# Fitting a helical minibinder to an ArsR family regulator

How do you cover a greasy patch of protein when its rim is charged? That is the problem posed by our target, an ArsR family transcriptional regulator from Haloarculaceae. The site sets leucines, an isoleucine and a tryptophan among polar and largely acidic neighbours, so a binder has to bury hydrocarbon without stranding a charge away from water.

Every structure here is a computer model, and every outcome is a prediction rather than a measurement.

Here is the target: MPKPERDTKLGQALEALSDRYRRELLLALLAENPQDDDDRDPLDIIDPPEEPEVLETELFHKHLPKLEQMGYIEWDRDTGQIATGPNWEDIAPVIELIANHRGELPDGWV

And here is our starting binder, 65 residues long: DDEFDELFEQVRFLFEMFMILMRIVARKKGFSPEEYQRLRRKFLRAFRAYVRRRIRELLRRARNQ

Here is the predicted structure of the unmutated complex.
Amino acid sequence: MPKPERDTKLGQALEALSDRYRRELLLALLAENPQDDDDRDPLDIIDPPEEPEVLETELFHKHLPKLEQMGYIEWDRDTGQIATGPNWEDIAPVIELIANHRGELPDGWV
Amino acid sequence: DDEFDELFEQVRFLFEMFMILMRIVARKKGFSPEEYQRLRRKFLRAFRAYVRRRIRELLRRARNQ
């Protein structure tokens, strides 16, 4: 049967990484313990912007649902916390590459 | 207007980021020129599809407003 195409998985990664806050969330999940499903509070990961209520709305209504739908995170709506999801291994190599080469990337990416 | 500007910024950042990341991967893994060109073609195909999808979504949203 059709397995996920490589272009489809890369397209999901492109969409996930297109927004700075989603990049920060994914990087923070890598820095914890990738074998430990310790939950993280997404509001503690993101530096508060000038409009924190706008950030909370976008985070909970756009960013977390999108990452959850792709399977990159698990999101506990009762606690508000996130952990790596069932498809984390599909994006983890890109996140590791970014984390290990931050000095080679333009300012503002991470 | 603001949504188009945001899309252009996201598209530009993604392209620049992945071009750099692909060069890093090619160097670390010792890719031949042929292997690098296969990686590059795969990325460009996915990137064009992503951009087309984002533009269609933006235009659909504008029609529904």

The binder lays two helices against the site. A script chooses the edits, and each candidate is made from the best design so far and compared with it.

## The central leucine patch

We begin with methionine in place of the binder's Leu14 and aspartate in place of its Glu16. The leucine rests against the target's own Leu14, as well as Leu17 and Ser18, while the glutamate lies on target Trp109. This candidate scores far below the starting design, and the model cannot place it reliably. Methionine is more flexible than leucine and aspartate is a poor helix former, so either edit could be responsible.

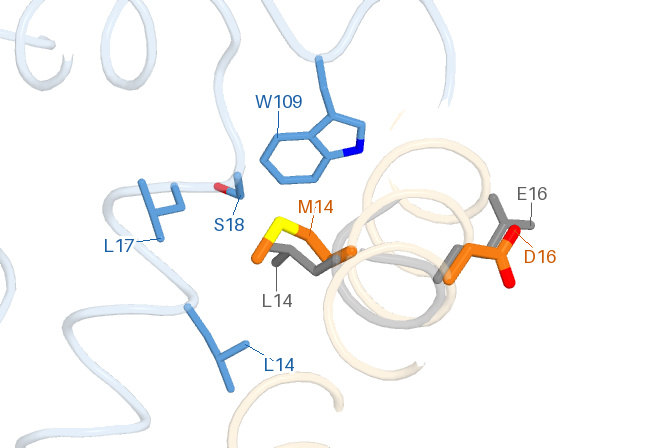
Methionine replaces binder Leu14 and aspartate replaces Glu16 near target Leu14, Leu17, Ser18 and Trp109, with old side chains gray, new ones orange and target residues blue. Throughout, dashed lines are the polar contacts of just the one model drawn; some don't hold up in repeat predictions, and the text doesn't count them.

Next comes glycine in place of binder Phe18, with phenylalanine in place of Tyr50. Phe18 covers target Leu14 and Leu17; Tyr50 meets target Leu14 and Glu15 and hydrogen bonds to Ser18. The pair is predicted to be severely damaging, and no dependable complex emerges. We have removed a ring, probably loosened a helix and given up a hydroxyl, and we cannot separate those costs.

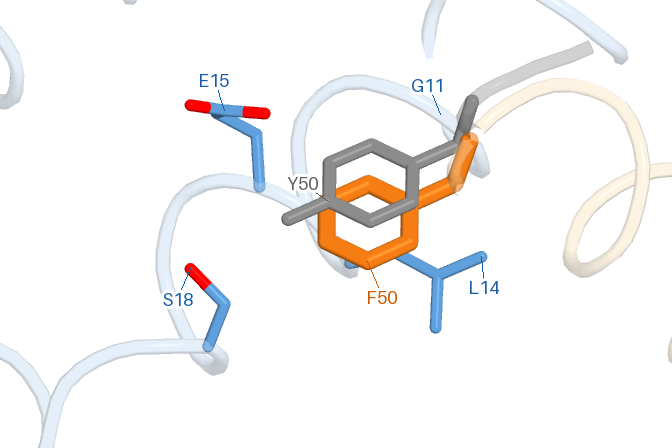
Phenylalanine replaces binder Tyr50 beside target Gly11, Leu14, Glu15 and Ser18.

## Around the target's tryptophan

Now consider glutamate in place of binder Phe13, whose ring leans on target Trp109. This candidate scores above the starting design and becomes the best design so far, so Glu13 carries forward. The glutamate still lies against the tryptophan. Perhaps its methylene groups supply enough contact while its charged tip suits the surrounding water, although the contacts alone do not explain the gain.

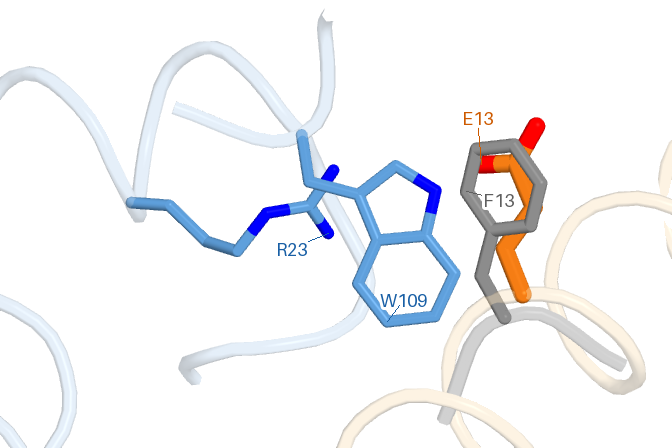
Glutamate replaces binder Phe13 near target Arg23 and Trp109.

A turn along the helix, we have proline in place of binder Glu16 and phenylalanine in place of Met17. Both old residues touch target Trp109, and the methionine also reaches target Arg23. The result is expected to be a much weaker binder, with no settled position on the target. Proline interrupts a helix's backbone hydrogen bonds, and a rigid ring may not fit where methionine bends.

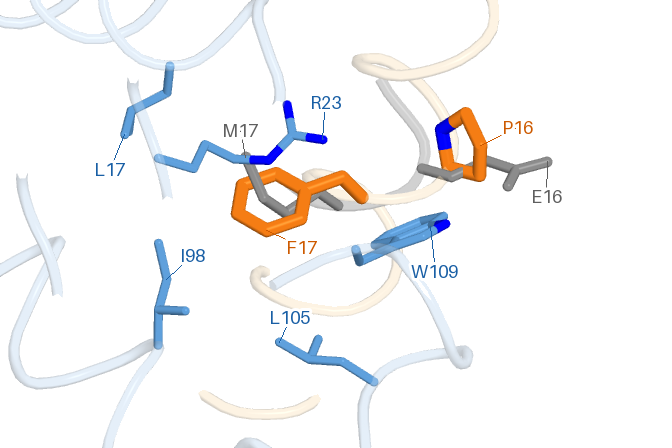
Proline replaces binder Glu16 and phenylalanine replaces Met17 near target Leu17, Arg23, Ile98, Leu105 and Trp109.

## Between the rim and the centre

This candidate has alanine in place of binder Val25, which sits against target Leu97, and glutamate in place of binder Lys42, which only grazes target Leu10. The edits are predicted to be tolerated, but bring no clear gain and are not kept. Both new residues skim those same partners. Elsewhere, binder Leu21 picks up target Leu105 while binder Leu14 loses target Leu17, shifts that may offset each other.

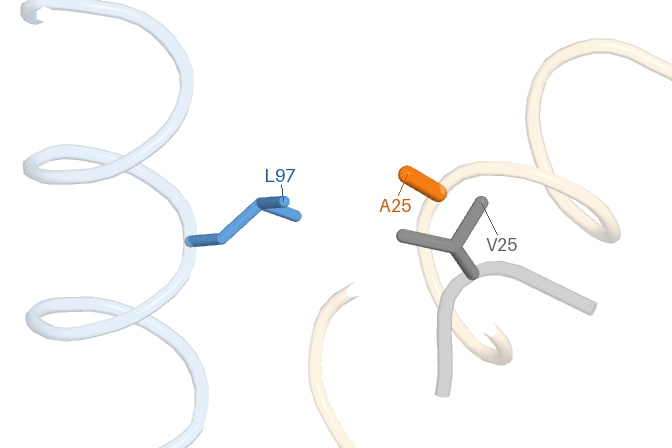
Alanine replaces binder Val25 next to target Leu97.

What about phenylalanine back in place of binder Glu13, together with methionine in place of Leu14? The glutamate touches target Trp109, and the leucine meets target Leu14, Leu17 and Ser18. This scores far below the best design so far, and its placement becomes uncertain. Undoing the earlier gain presumably contributes. But notice that this is simply the starting sequence with Met14, which suggests that methionine itself fits the leucine patch poorly.

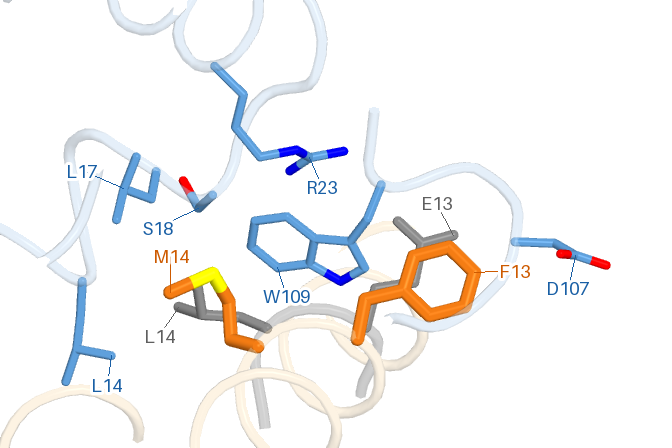
Phenylalanine replaces binder Glu13 and methionine replaces Leu14 near target Leu14, Leu17, Ser18, Arg23 and Trp109.

On the second helix, we try isoleucine in place of binder Arg45, which at this stage just brushes target Glu5. The candidate scores about level with the best design so far, and arginine stays. Isoleucine finds no lasting partner. The starting model had a salt bridge from Arg45 to target Asp7, but that is already absent before this edit, so there is probably little to lose.

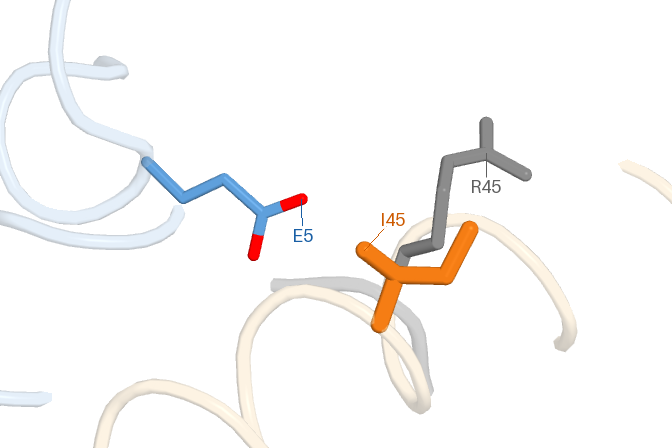
Isoleucine replaces binder Arg45 near target Glu5.

## The nonpolar faces of the helices

Here is phenylalanine in place of binder Met17 on its own, changing the residue that touches target Arg23 and Trp109. The edit is predicted to be highly damaging, and the model finds no convincing way to dock the binder. So the ring does harm even without a neighbouring proline. A likely reading is that this space cannot take a bulky, rigid side chain.

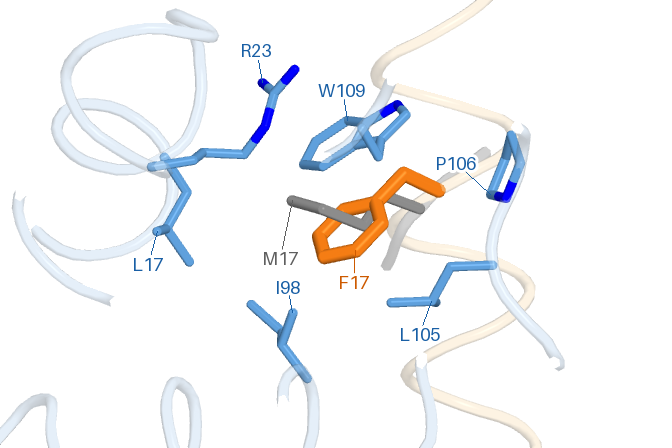
Phenylalanine replaces binder Met17 among target Leu17, Arg23, Ile98, Leu105, Pro106 and Trp109.

Next door, we put proline in place of binder Phe18, which now spans target Leu10, Leu14 and Leu17. We get what is expected to be a far weaker binder, without a trustworthy arrangement on the target. Like the earlier glycine, proline removes the ring and is unfavourable in mid-helix, so the cause could be lost packing, a disturbed backbone or both.

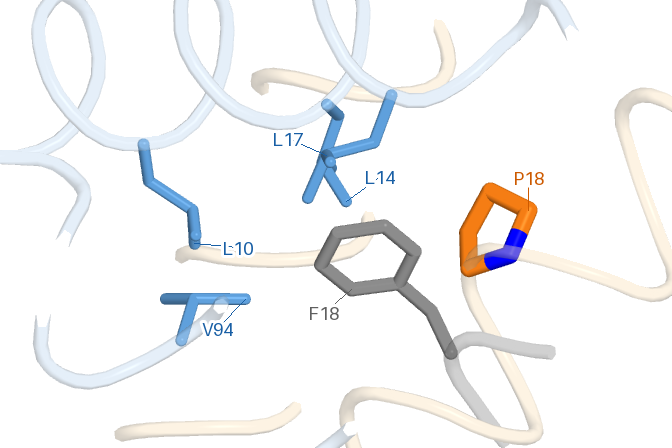
Proline replaces binder Phe18 opposite target Leu10, Leu14, Leu17 and Val94.

Now take leucine in place of binder Ile20, which lies against Leu105 and Pro106 in a target loop. This scores far below the best design so far. The leucine keeps target Leu105 but trades Pro106 for Glu104. These side chains are isomers, so the position of the branch seems to matter, though that modest shift in contacts hardly explains so large a drop.

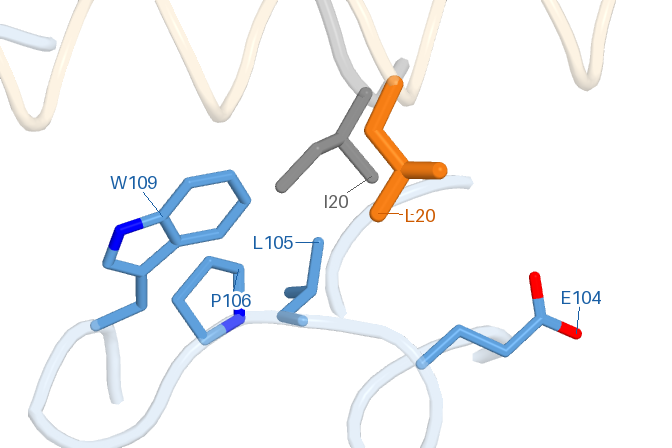
Leucine replaces binder Ile20 beside target Glu104, Leu105, Pro106 and Trp109.

The following candidate has isoleucine in place of binder Leu14 and leucine in place of Ile24. The former position contacts target Leu14, Leu17 and Ser18, the latter target His101 and Glu104. Together the edits are predicted to be very damaging, leaving no well-defined complex. The overall composition is unchanged, which again suggests that shape matters, but we cannot say at which position.

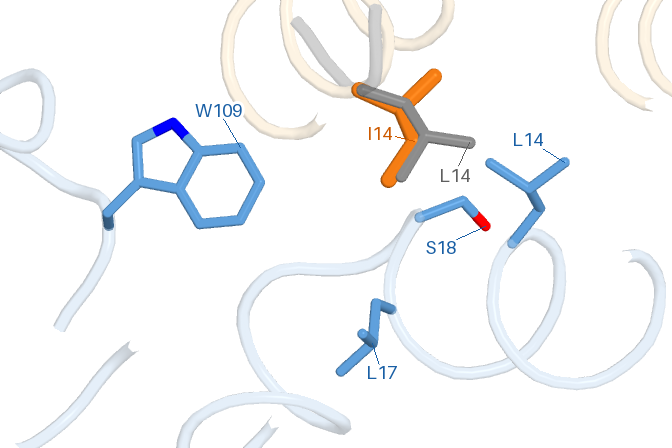
Isoleucine replaces binder Leu14 near target Leu14, Leu17, Ser18 and Trp109.

Across on the second helix comes methionine in place of binder Ala46, whose methyl group meets target Leu10. This candidate is expected to bind much more weakly, and the model leaves its position unresolved. The helix probably passes so close to the target here that a longer side chain pushes them apart.

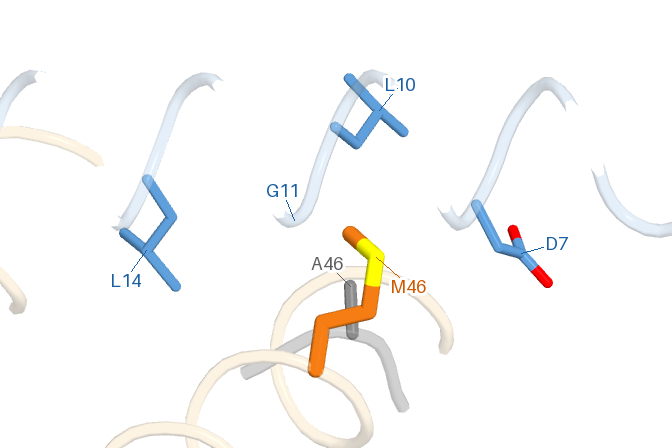
Methionine replaces binder Ala46 near target Asp7, Leu10, Gly11 and Leu14.

Back on the first helix, we have alanine in place of both Met17 and Val25. The binder's methionine touches target Arg23 and Trp109, and its valine touches target Leu97. This candidate scores far above the best design so far and takes over, carrying both alanines forward with Glu13.

Ala17 nestles against target Pro106 and Trp109, while Ala25 only brushes Leu97. Binder Ile20 gains target Glu104 and binder Leu21 gains target Leu105, although binder Tyr50 loses target Leu14. A small residue at position 17 may let the target's loop settle closer, which would also fit the phenylalanine result. Ala25 brought no gain in its earlier pairing, but Ala17 has not been tried alone, so the credit belongs to the pair.

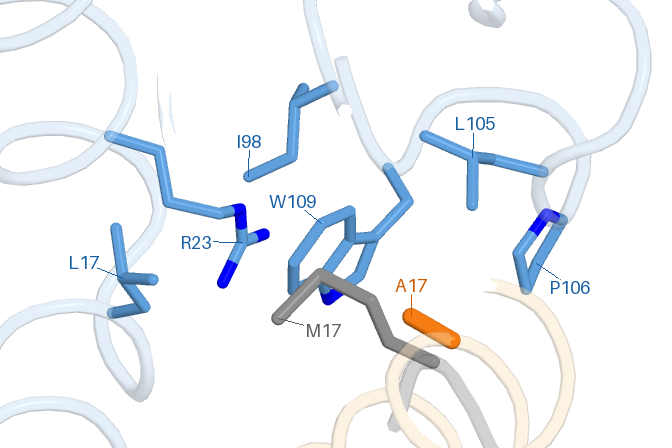
Alanine replaces binder Met17 among target Leu17, Arg23, Ile98, Leu105, Pro106 and Trp109.

## The polar margins

Consider asparagine in place of binder Gln10, which makes only glancing contact with target Ser18 and Asp19. The edit is predicted to be tolerated, without an advantage, and we keep glutamine. The shorter amide has no consistent contact, while binder Ala49 now meets target Glu5. Apparently the glutamine's light touch contributes little.

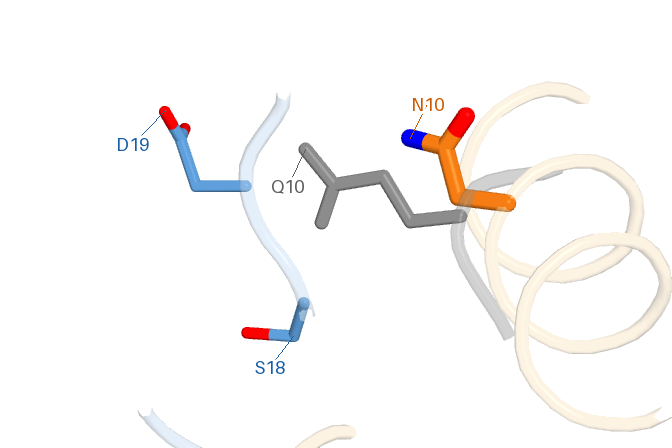
Asparagine replaces binder Gln10 near target Ser18 and Asp19.

At the far end of that helix, we try valine in place of binder Lys28, which skims target Leu97 and His101. The candidate scores about the same as the best design so far, so lysine remains. Valine just reaches His101, and binder Ile20 regains target Pro106. This position is probably too peripheral for the exchange to matter much.

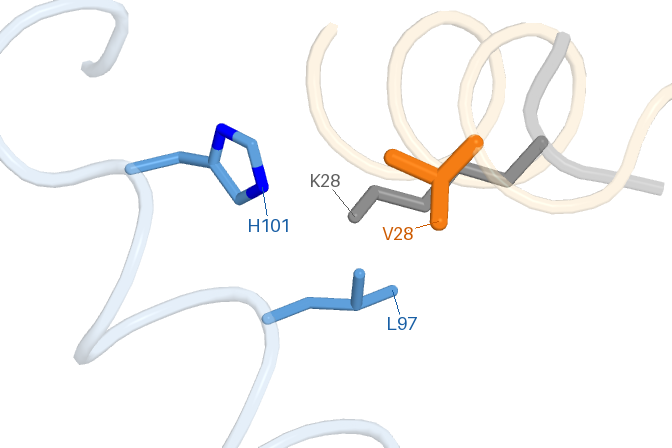
Valine replaces binder Lys28 near target Leu97 and His101.

Then we have glutamate in place of binder Lys42, this time alone; the lysine still only grazes target Leu10. Reversing the charge is predicted to be tolerated, with no real change, and the edit is not adopted. Glutamate lightly touches target Glu5 and Leu10, and binder Ala49 again picks up Glu5. Water likely surrounds either charge well enough to mute the difference.

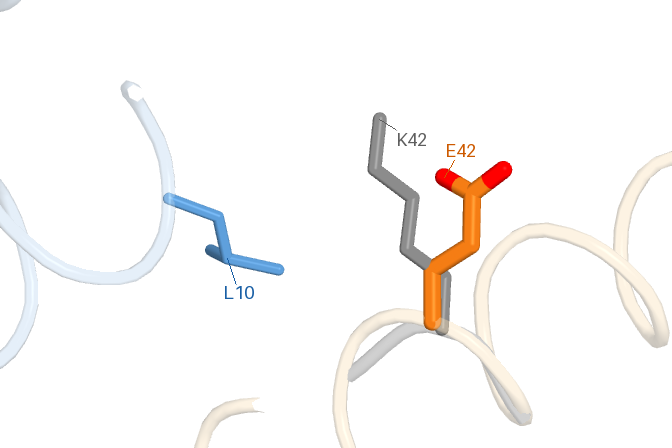
Glutamate replaces binder Lys42 beside target Leu10.

## The whole interface

The best design overall has glutamate in place of Phe13 and alanine in place of Met17 and Val25. It scores far above the starting design, and its interface is modelled with confidence.

Its sequence is: DDEFDELFEQVRELFEAFMILMRIAARKKGFSPEEYQRLRRKFLRAFRAYVRRRIRELLRRARNQ

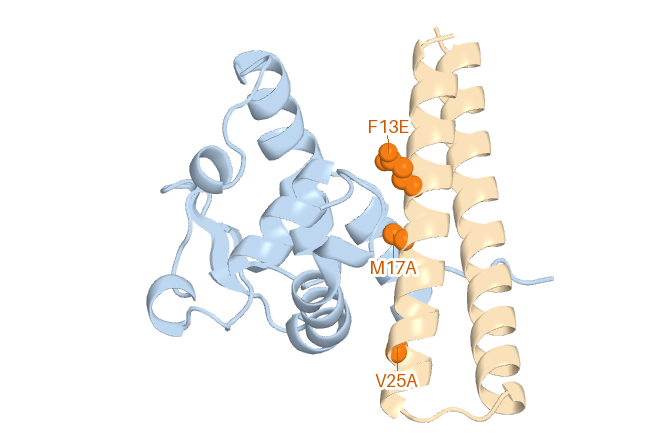
The final complex shows the target in pale blue and the binder in pale orange, with side chains that differ from the start as orange spheres.

So what does this target want? The predictions favour a closely fitted nonpolar face. The binder's Leu14, Phe18, Phe43, Ala46 and Phe47 cover the target's Leu10, Leu14 and Leu17, while binder Ile20, Leu21 and Ile24 supply branched side chains to the target's stretch from Leu97 to Leu105. Alongside, binder Tyr50 lies on target Glu15 and Ser18, and binder Arg53 forms a salt bridge with Glu15. For Leu21, Phe43, Phe47 and Arg53, which are never edited, we have only the modelled contacts as evidence.

The predictions also favour small side chains at binder positions 17 and 46, isoleucine over leucine at 20, and glutamate over phenylalanine at 13. Positions 10, 25, 28, 42 and 45 appear to leave room for variation. They argue against adding bulk where the chains approach closely, against proline or glycine in the contact helix, and against assuming that one greasy side chain can stand in for another of the same size.